# Mutating a minibinder against a Chondromyces gas vesicle protein

The target was a gas vesicle protein from Chondromyces, possibly a single domain of it. Its binding site was a largely hydrophobic helical surface, bordered by loops and by strands that contributed a phenylalanine and an arginine.

Target sequence: MSERTDQEEILPLLLRPLVAVGVTIRLTFHTQGLLMSGVLISEGEYLKRLLEQVIAGTRAAEGEQSKAVAEGLEGLRAQVMALPEEVDGTAPFLHFRDVRIHYGVGTDRTATLWRVRSSAIDGISLESLDHERRFS

Starting minibinder, 66 residues: SSNMSAEGRRLMAAAEDFLDAISAVEGVSREEREKFLSIARGVEPEKVMELFVELLEAYADYLRRR

Here is the predicted structure of the unmutated complex.
Amino acid sequence: MSERTDQEEILPLLLRPLVAVGVTIRLTFHTQGLLMSGVLISEGEYLKRLLEQVIAGTRAAEGEQSKAVAEGLEGLRAQVMALPEEVDGTAPFLHFRDVRIHYGVGTDRTATLWRVRSSAIDGISLESLDHERRFS
Amino acid sequence: SSNMSAEGRRLMAAAEDFLDAISAVEGVSREEREKFLSIARGVEPEKVMELFVELLEAYADYLRRR
Repeated sequence: MSERTDQEEILPLLLRPLVAVGVTIRLTFHTQGLLMSGVLISEGEYLKRLLEQVIAGTRAAEGEQSKAVAEGLEGLRAQVMALPEEVDGTAPFLHFRDVRIHYGVGTDRTATLWRVRSSAIDGISLESLDHERRFS
Repeated sequence: SSNMSAEGRRLMAAAEDFLDAISAVEGVSREEREKFLSIARGVEPEKVMELFVELLEAYADYLRRR
């Protein structure tokens, strides 16, 4: 395990700077027998979106206990948003939004957020399955 | 280091409030809460973020099962 280092670090190292400058990158990747696509996002953006989903779900549950949990989550979100946005690039994950899981035949499944260990990616493509090249 | 300590404390305080509220809903046992917080207190802010992602994903799964 300690010997799989440079290859796993290089992929996030190359891609994260593009996300940091605001480039929208939709990737197609193969992991654990699944073909998936999604928009690459930072860990911070992933956490912010995850918190928003959990807060909304907690508020929909109603009740005094749900209010207390939602207030705690709002406080947590405030502290997360106060952290520096710079990402050191040491995390072993890539984070995605607007994910599609391609089963090959029939209906694709979707997920709003997904993260995957870089080491679990068997293949990757920068071409998006959602957009075809335009003819002019 | 010193920025991590101050911001880390505020982040930990917010996490404690969240975990206290969840324990009242019986989503997280007090023993699990204390174990998580003990680990999080010993790490740098970026590692605390990773721990919070795991915690939030588990809680999101719990909400979906309800």

The binder's first helix lay along target V69, L73, L76, Q79 and L83, while its third helix met target Y46, L47, L50, V54 and R115. Each candidate was made from the parent, meaning the best design so far, and compared with it. All complexes were modeled, so structures and binding outcomes alike were predictions, not measurements.

## L11S

Binder L11, in the first helix, rested against target Q79. Replacing it with serine was predicted to impair binding. The candidate could not be placed reliably on the target, perhaps because a small polar side chain gave up too much nonpolar surface.

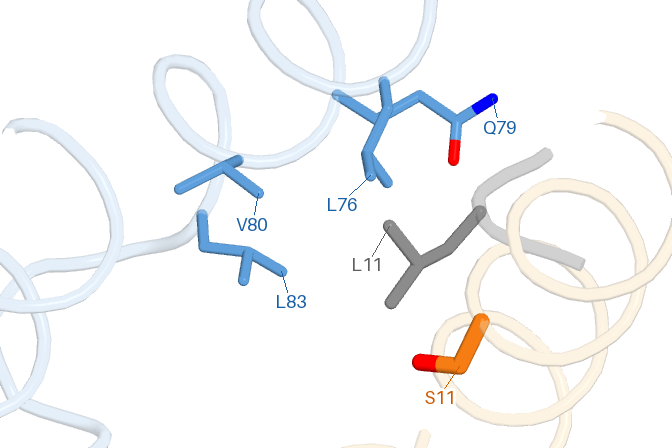
L11S near target L76, Q79, V80 and L83, with the old side chain gray, the new one orange and target residues blue. Each close-up shows one of several predicted models, with close polar atoms joined by dashes; the text follows the consensus of the predictions, so the two can differ.

## A24L+L63V

Binder A24 grazed target Q65 from the end of the first helix, and L63 met target V54 from the third. Predicted affinity was lower for this pair, and the binding geometry was uncertain. Either added bulk at 24 or shorter reach at 63 could have been responsible.

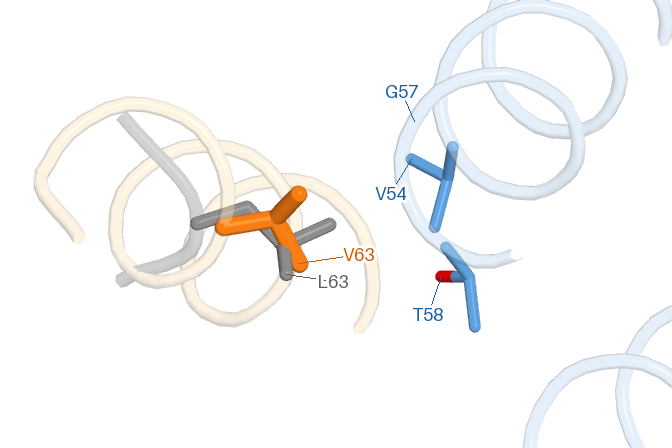
L63V beside target V54, G57 and T58.

## A15E+E50L

In the first helix, binder A15 lightly touched target L76; in the third, E50 skimmed target E43, A91 and P92. The calculation disfavored the combination. Without a dependable model of the complex, the contacts offered no explanation, and neither mutation could be singled out.

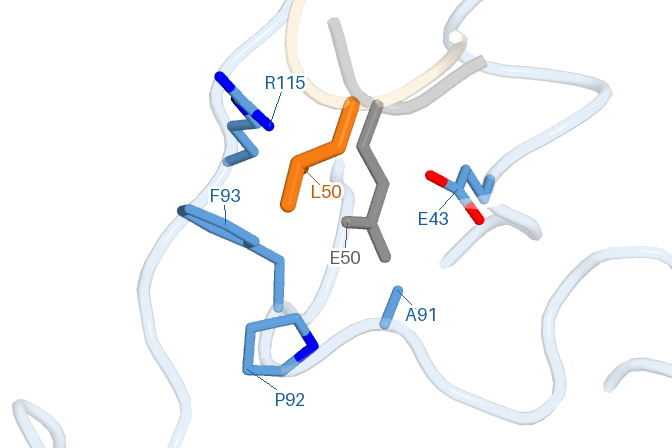
E50L with target E43, A91, P92, F93 and R115.

## A14N

Asparagine replaced binder A14, which sat against target L76. The result was a predicted loss, with no well-defined placement. A larger, polar amide probably suited the leucine surface less well than alanine's methyl group.

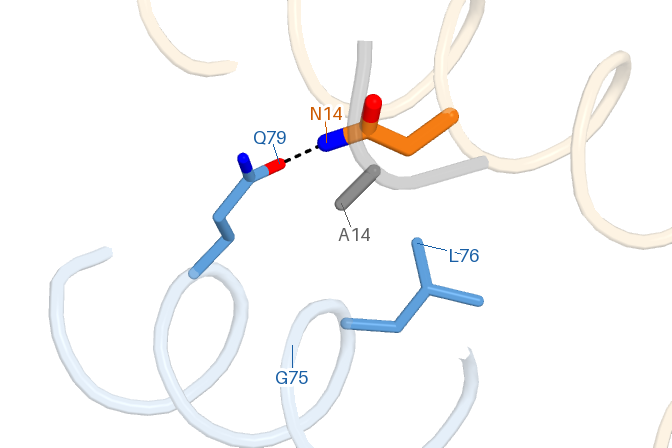
A14N near target G75, L76 and Q79.

## A15D

Binder A15, in marginal contact with target L76, became aspartate. Predicted affinity was far lower, and the bound arrangement was unresolved. Both candidates with an acid here lost ground, suggesting that negative charge was poorly accommodated; aspartate's weak helix propensity may have added to the cost.

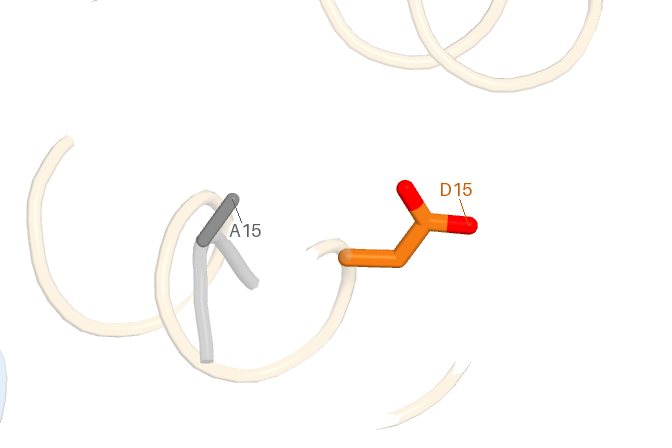
A15D, with the candidate laid onto the parent's pose and no target residue close enough to draw.

## V48Q

Binder V48, in the third helix, had no consistent target contact. Glutamine there was predicted to improve binding, and this candidate became the parent. Q48 also stayed off the target, but binder R10, F18 and L56 gained contacts with target Q79, G72 and L76, respectively. The benefit was presumably indirect, since glutamine suits a helix better than beta-branched valine.

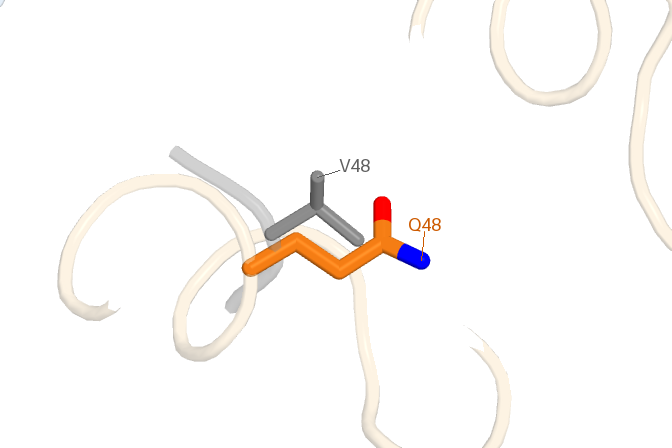
V48Q, with no target residue near enough to show.

## R10H+E57D

Binder R10 leaned on target Q79. Binder E57, in the third helix, hydrogen-bonded to target Y46, formed a salt bridge with R115 and lay against L50 and R115. Together, the mutations were predicted to diminish binding.

H10 still met Q79, and D57 kept both polar interactions but lost the packing. Glutamate's extra methylene may therefore have mattered, although the histidine's effect could not be separated.

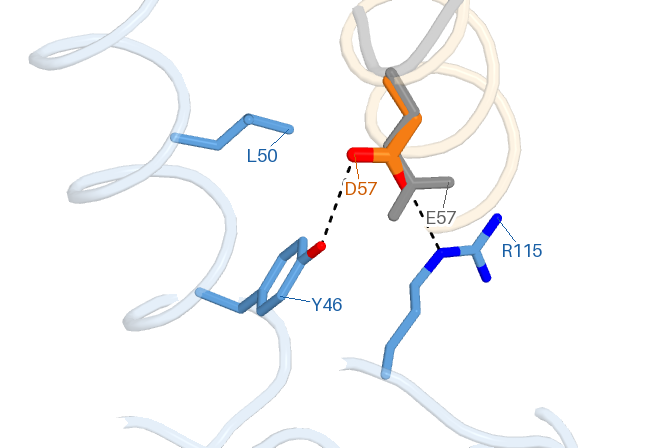
E57D facing target Y46, L50 and R115.

## P45V

Binder P45 sat early in the third helix, without a steady partner on the target. Valine brought a large predicted gain and was carried forward. It only brushed target L83 and V87, but binder E7 now met L83 and binder E46 met V87. Removing the rigid proline may have let this end settle against the target loop, outweighing a new approach between the like charges of binder E50 and target E43.

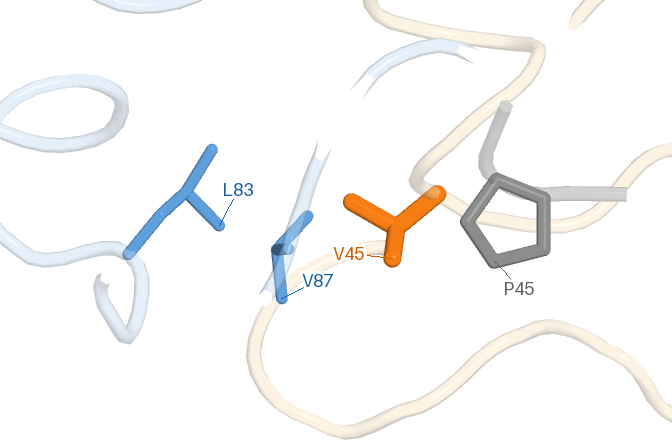
P45V beside target L83 and V87.

## A21V+V53T

Binder A21 contacted target A68 and V69 from the first helix, while V53 contacted target Y46, L47 and R115 from the third. The calculation favored the pair, making it the new parent.

V21 covered target V69, G72 and L73, and T53 kept its predecessor's partners. Binder D17 gained a hydrogen bond to target Q79, and binder F18 and F52 reached target L76 and L47, respectively. Meanwhile, binder R10 and L11 lost their packing against Q79, as did E7 against L83. Valine plausibly filled space over the glycine, and threonine may have suited its partly polar surroundings, but neither was tested alone.

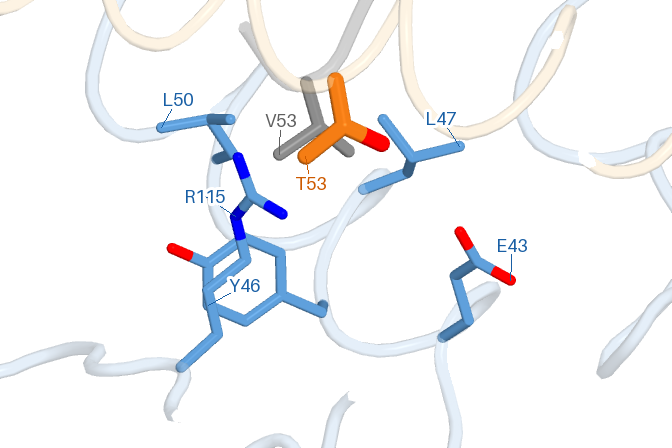
V53T among target E43, Y46, L47, L50 and R115.

## A13S

Serine replaced binder A13, which just reached target Q79. Predicted affinity was essentially unchanged, so the parent was retained. S13 hydrogen-bonded to Q79, while binder E57 lost its packing against target Y46. An exposed hydrogen bond often merely replaces one to water, which may explain the lack of benefit.

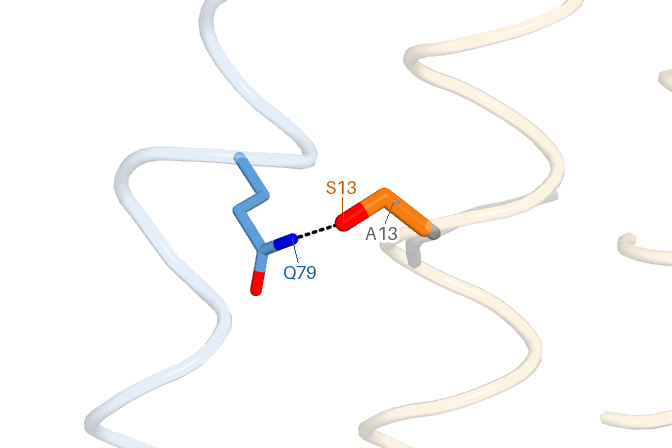
A13S next to target Q79.

## M4E+R9E

Neither binder M4, in the opening loop, nor R9, in the first helix, consistently touched the target. Making both glutamate gave a predicted loss. The new residues also lacked steady contacts, leaving the result unexplained, though added negative charge may have been unfavorable near an acidic target.

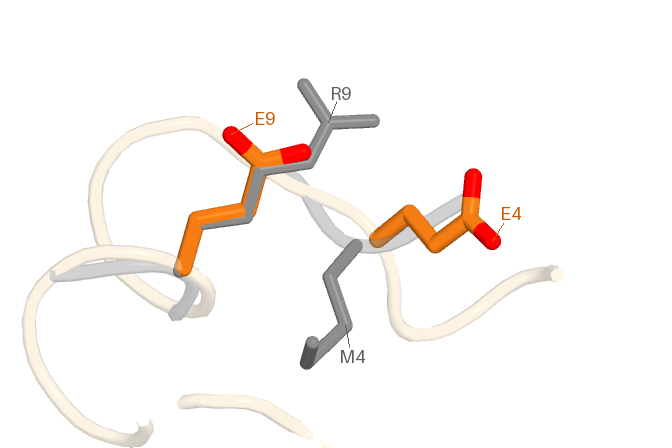
M4E+R9E, with no target residue within drawing range.

## A24P

Binder A24, which still grazed target Q65, became proline. This was predicted to impair binding severely. P24 made no lasting contact. Binder E7 and A14 gained packing, but the D17 hydrogen bond to target Q79 disappeared, as did the contacts of binder L11 with target L83 and binder F18 with target L76. Proline lacks a backbone amide hydrogen and may have distorted the helix end, shifting the whole face.

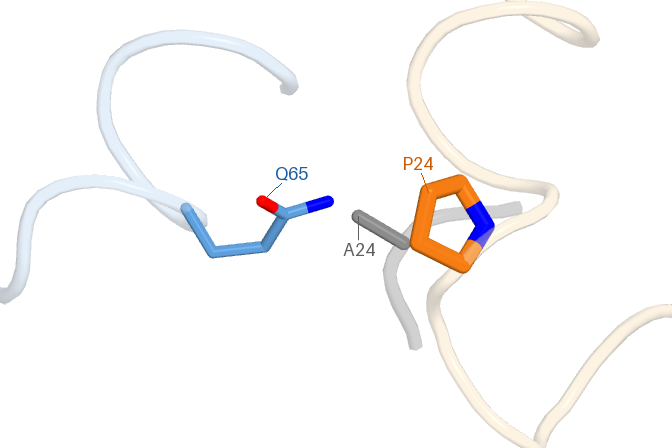
A24P near target Q65, with the parent laid onto the candidate's pose.

## L56F

Binder L56 rested on target L50 from the middle of the third helix. The calculation strongly disfavored phenylalanine there. The ring reached target L47, L50, L51, L73 and L76, and the first helix gained some packing too. However, binder L11, D17 and V21 lost their interactions with target L83, Q79 and G72, respectively. The ring probably acted as a wedge, adding contacts while displacing a better fit.

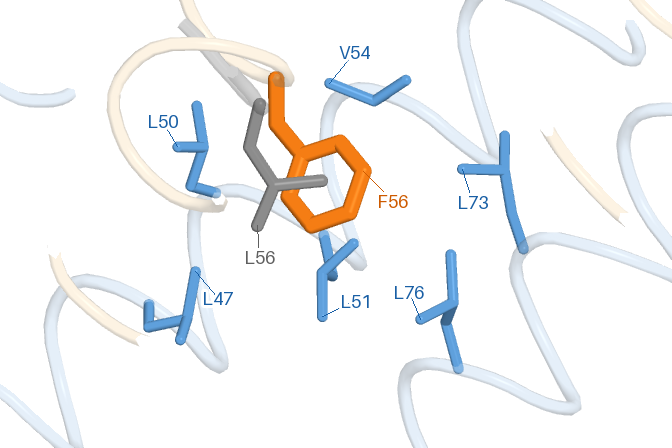
L56F among target L47, L50, L51, V54, L73 and L76.

## R10I+L11M

In this parent, binder R10 skimmed target A82 and L83, and binder L11 lay against L83. Mutating both produced a large predicted loss. I10 met target Q79 and L83, and M11 kept L83, but binder F52, E57 and L63 lost packing against target L47, Y46 and T58, respectively. One or both first-helix mutations may have loosened the third helix's fit.

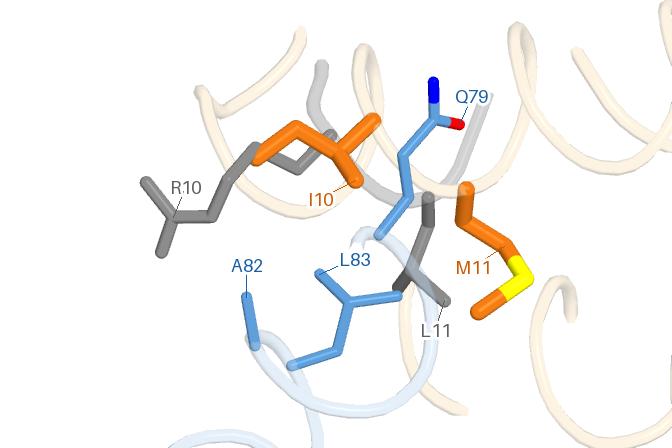
R10I+L11M beside target Q79, A82 and L83.

## A14E

Binder A14 now touched target L76 and Q79 only lightly. With glutamate, predicted affinity was much lower. E14 pressed against target G75, L76 and Q79. Binder R10 replaced D17 as the hydrogen-bond partner of Q79, binder E7 moved from target P84 to L83, and binder V21 left target G72. Together with A14N, this suggested little tolerance for larger polar side chains here.

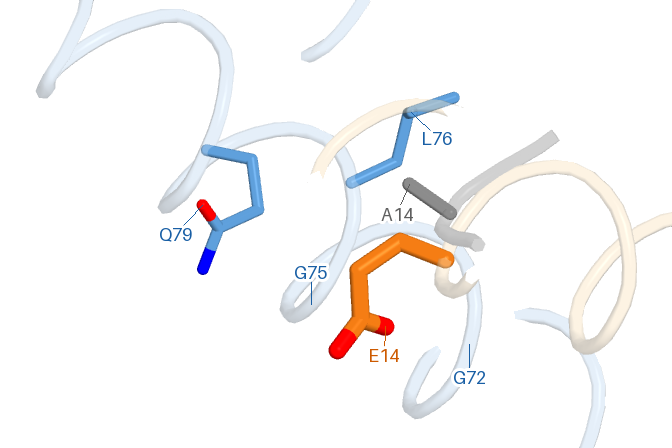
A14E near target G72, G75, L76 and Q79, with the parent laid onto the candidate's pose.

## E7Y

Binder E7, near the start of the first helix, contacted target P84. Tyrosine was predicted to diminish binding sharply. The ring spread over target L83, P84 and V87, so the contacts did not account for the loss. Removing an acid from the helix's N-terminal end, where negative charge is often stabilizing, was one possible cause.

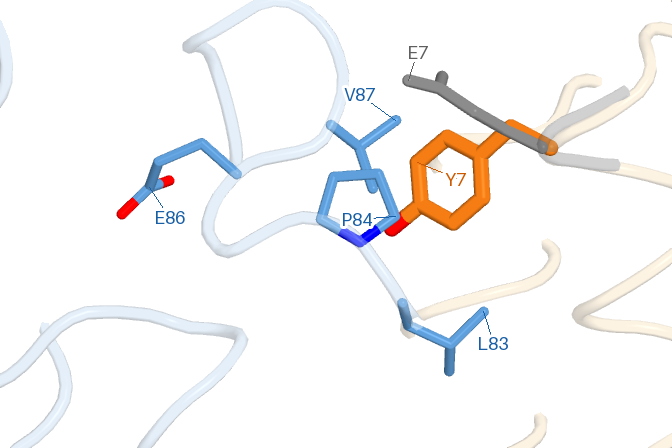
E7Y alongside target L83, P84, E86 and V87.

## A21V+P45V+V48Q+V53T

The best design carried these four mutations, and its predicted affinity was far higher than that of the starting binder. Its interface was modeled with confidence.

Final sequence: SSNMSAEGRRLMAAAEDFLDVISAVEGVSREEREKFLSIARGVEVEKQMELFTELLEAYADYLRRR

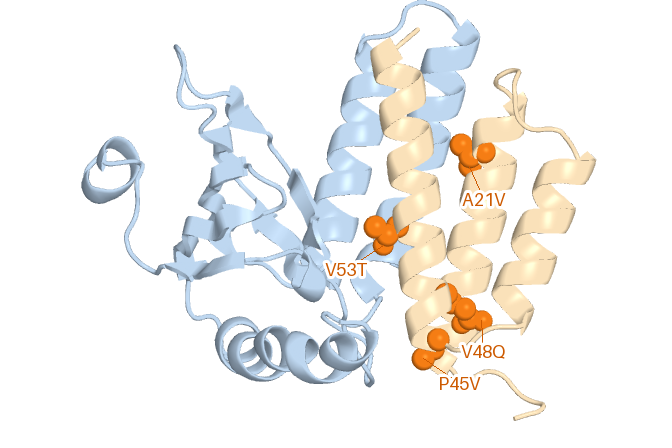
The final complex, with the target pale blue, the binder pale orange and the side chains of A21V+P45V+V48Q+V53T as orange spheres.

## What the target wanted from a binder

The predictions favored two helices presenting a closely fitted, mostly hydrophobic face. On the first, binder L11 covered target L83, aromatic F18 covered L73 and L76, and compact V21 lay over V69, G72 and L73. On the third, binder M49 and F52 met target L47, binder L56 met target L50, and binder Y59 and L63 met target V54. Valine at binder position 45 was preferred to proline beside target V87.

Polar side chains completed the modeled interface. Binder D17 hydrogen-bonded to target Q79, and binder T53 sat against target Y46, L47 and R115. Binder E54 and E57 formed salt bridges with R115, with E57 also bonding to Y46. Away from the target, glutamine was favored over valine at binder position 48.

The calculation disfavored binders with serine at 11, larger polar residues at 14, acids at 15, proline at 24, aromatic rings at 7 or 56, or paired glutamates at 4 and 9. Above all, it favored keeping both helices seated together over adding contacts at any single position.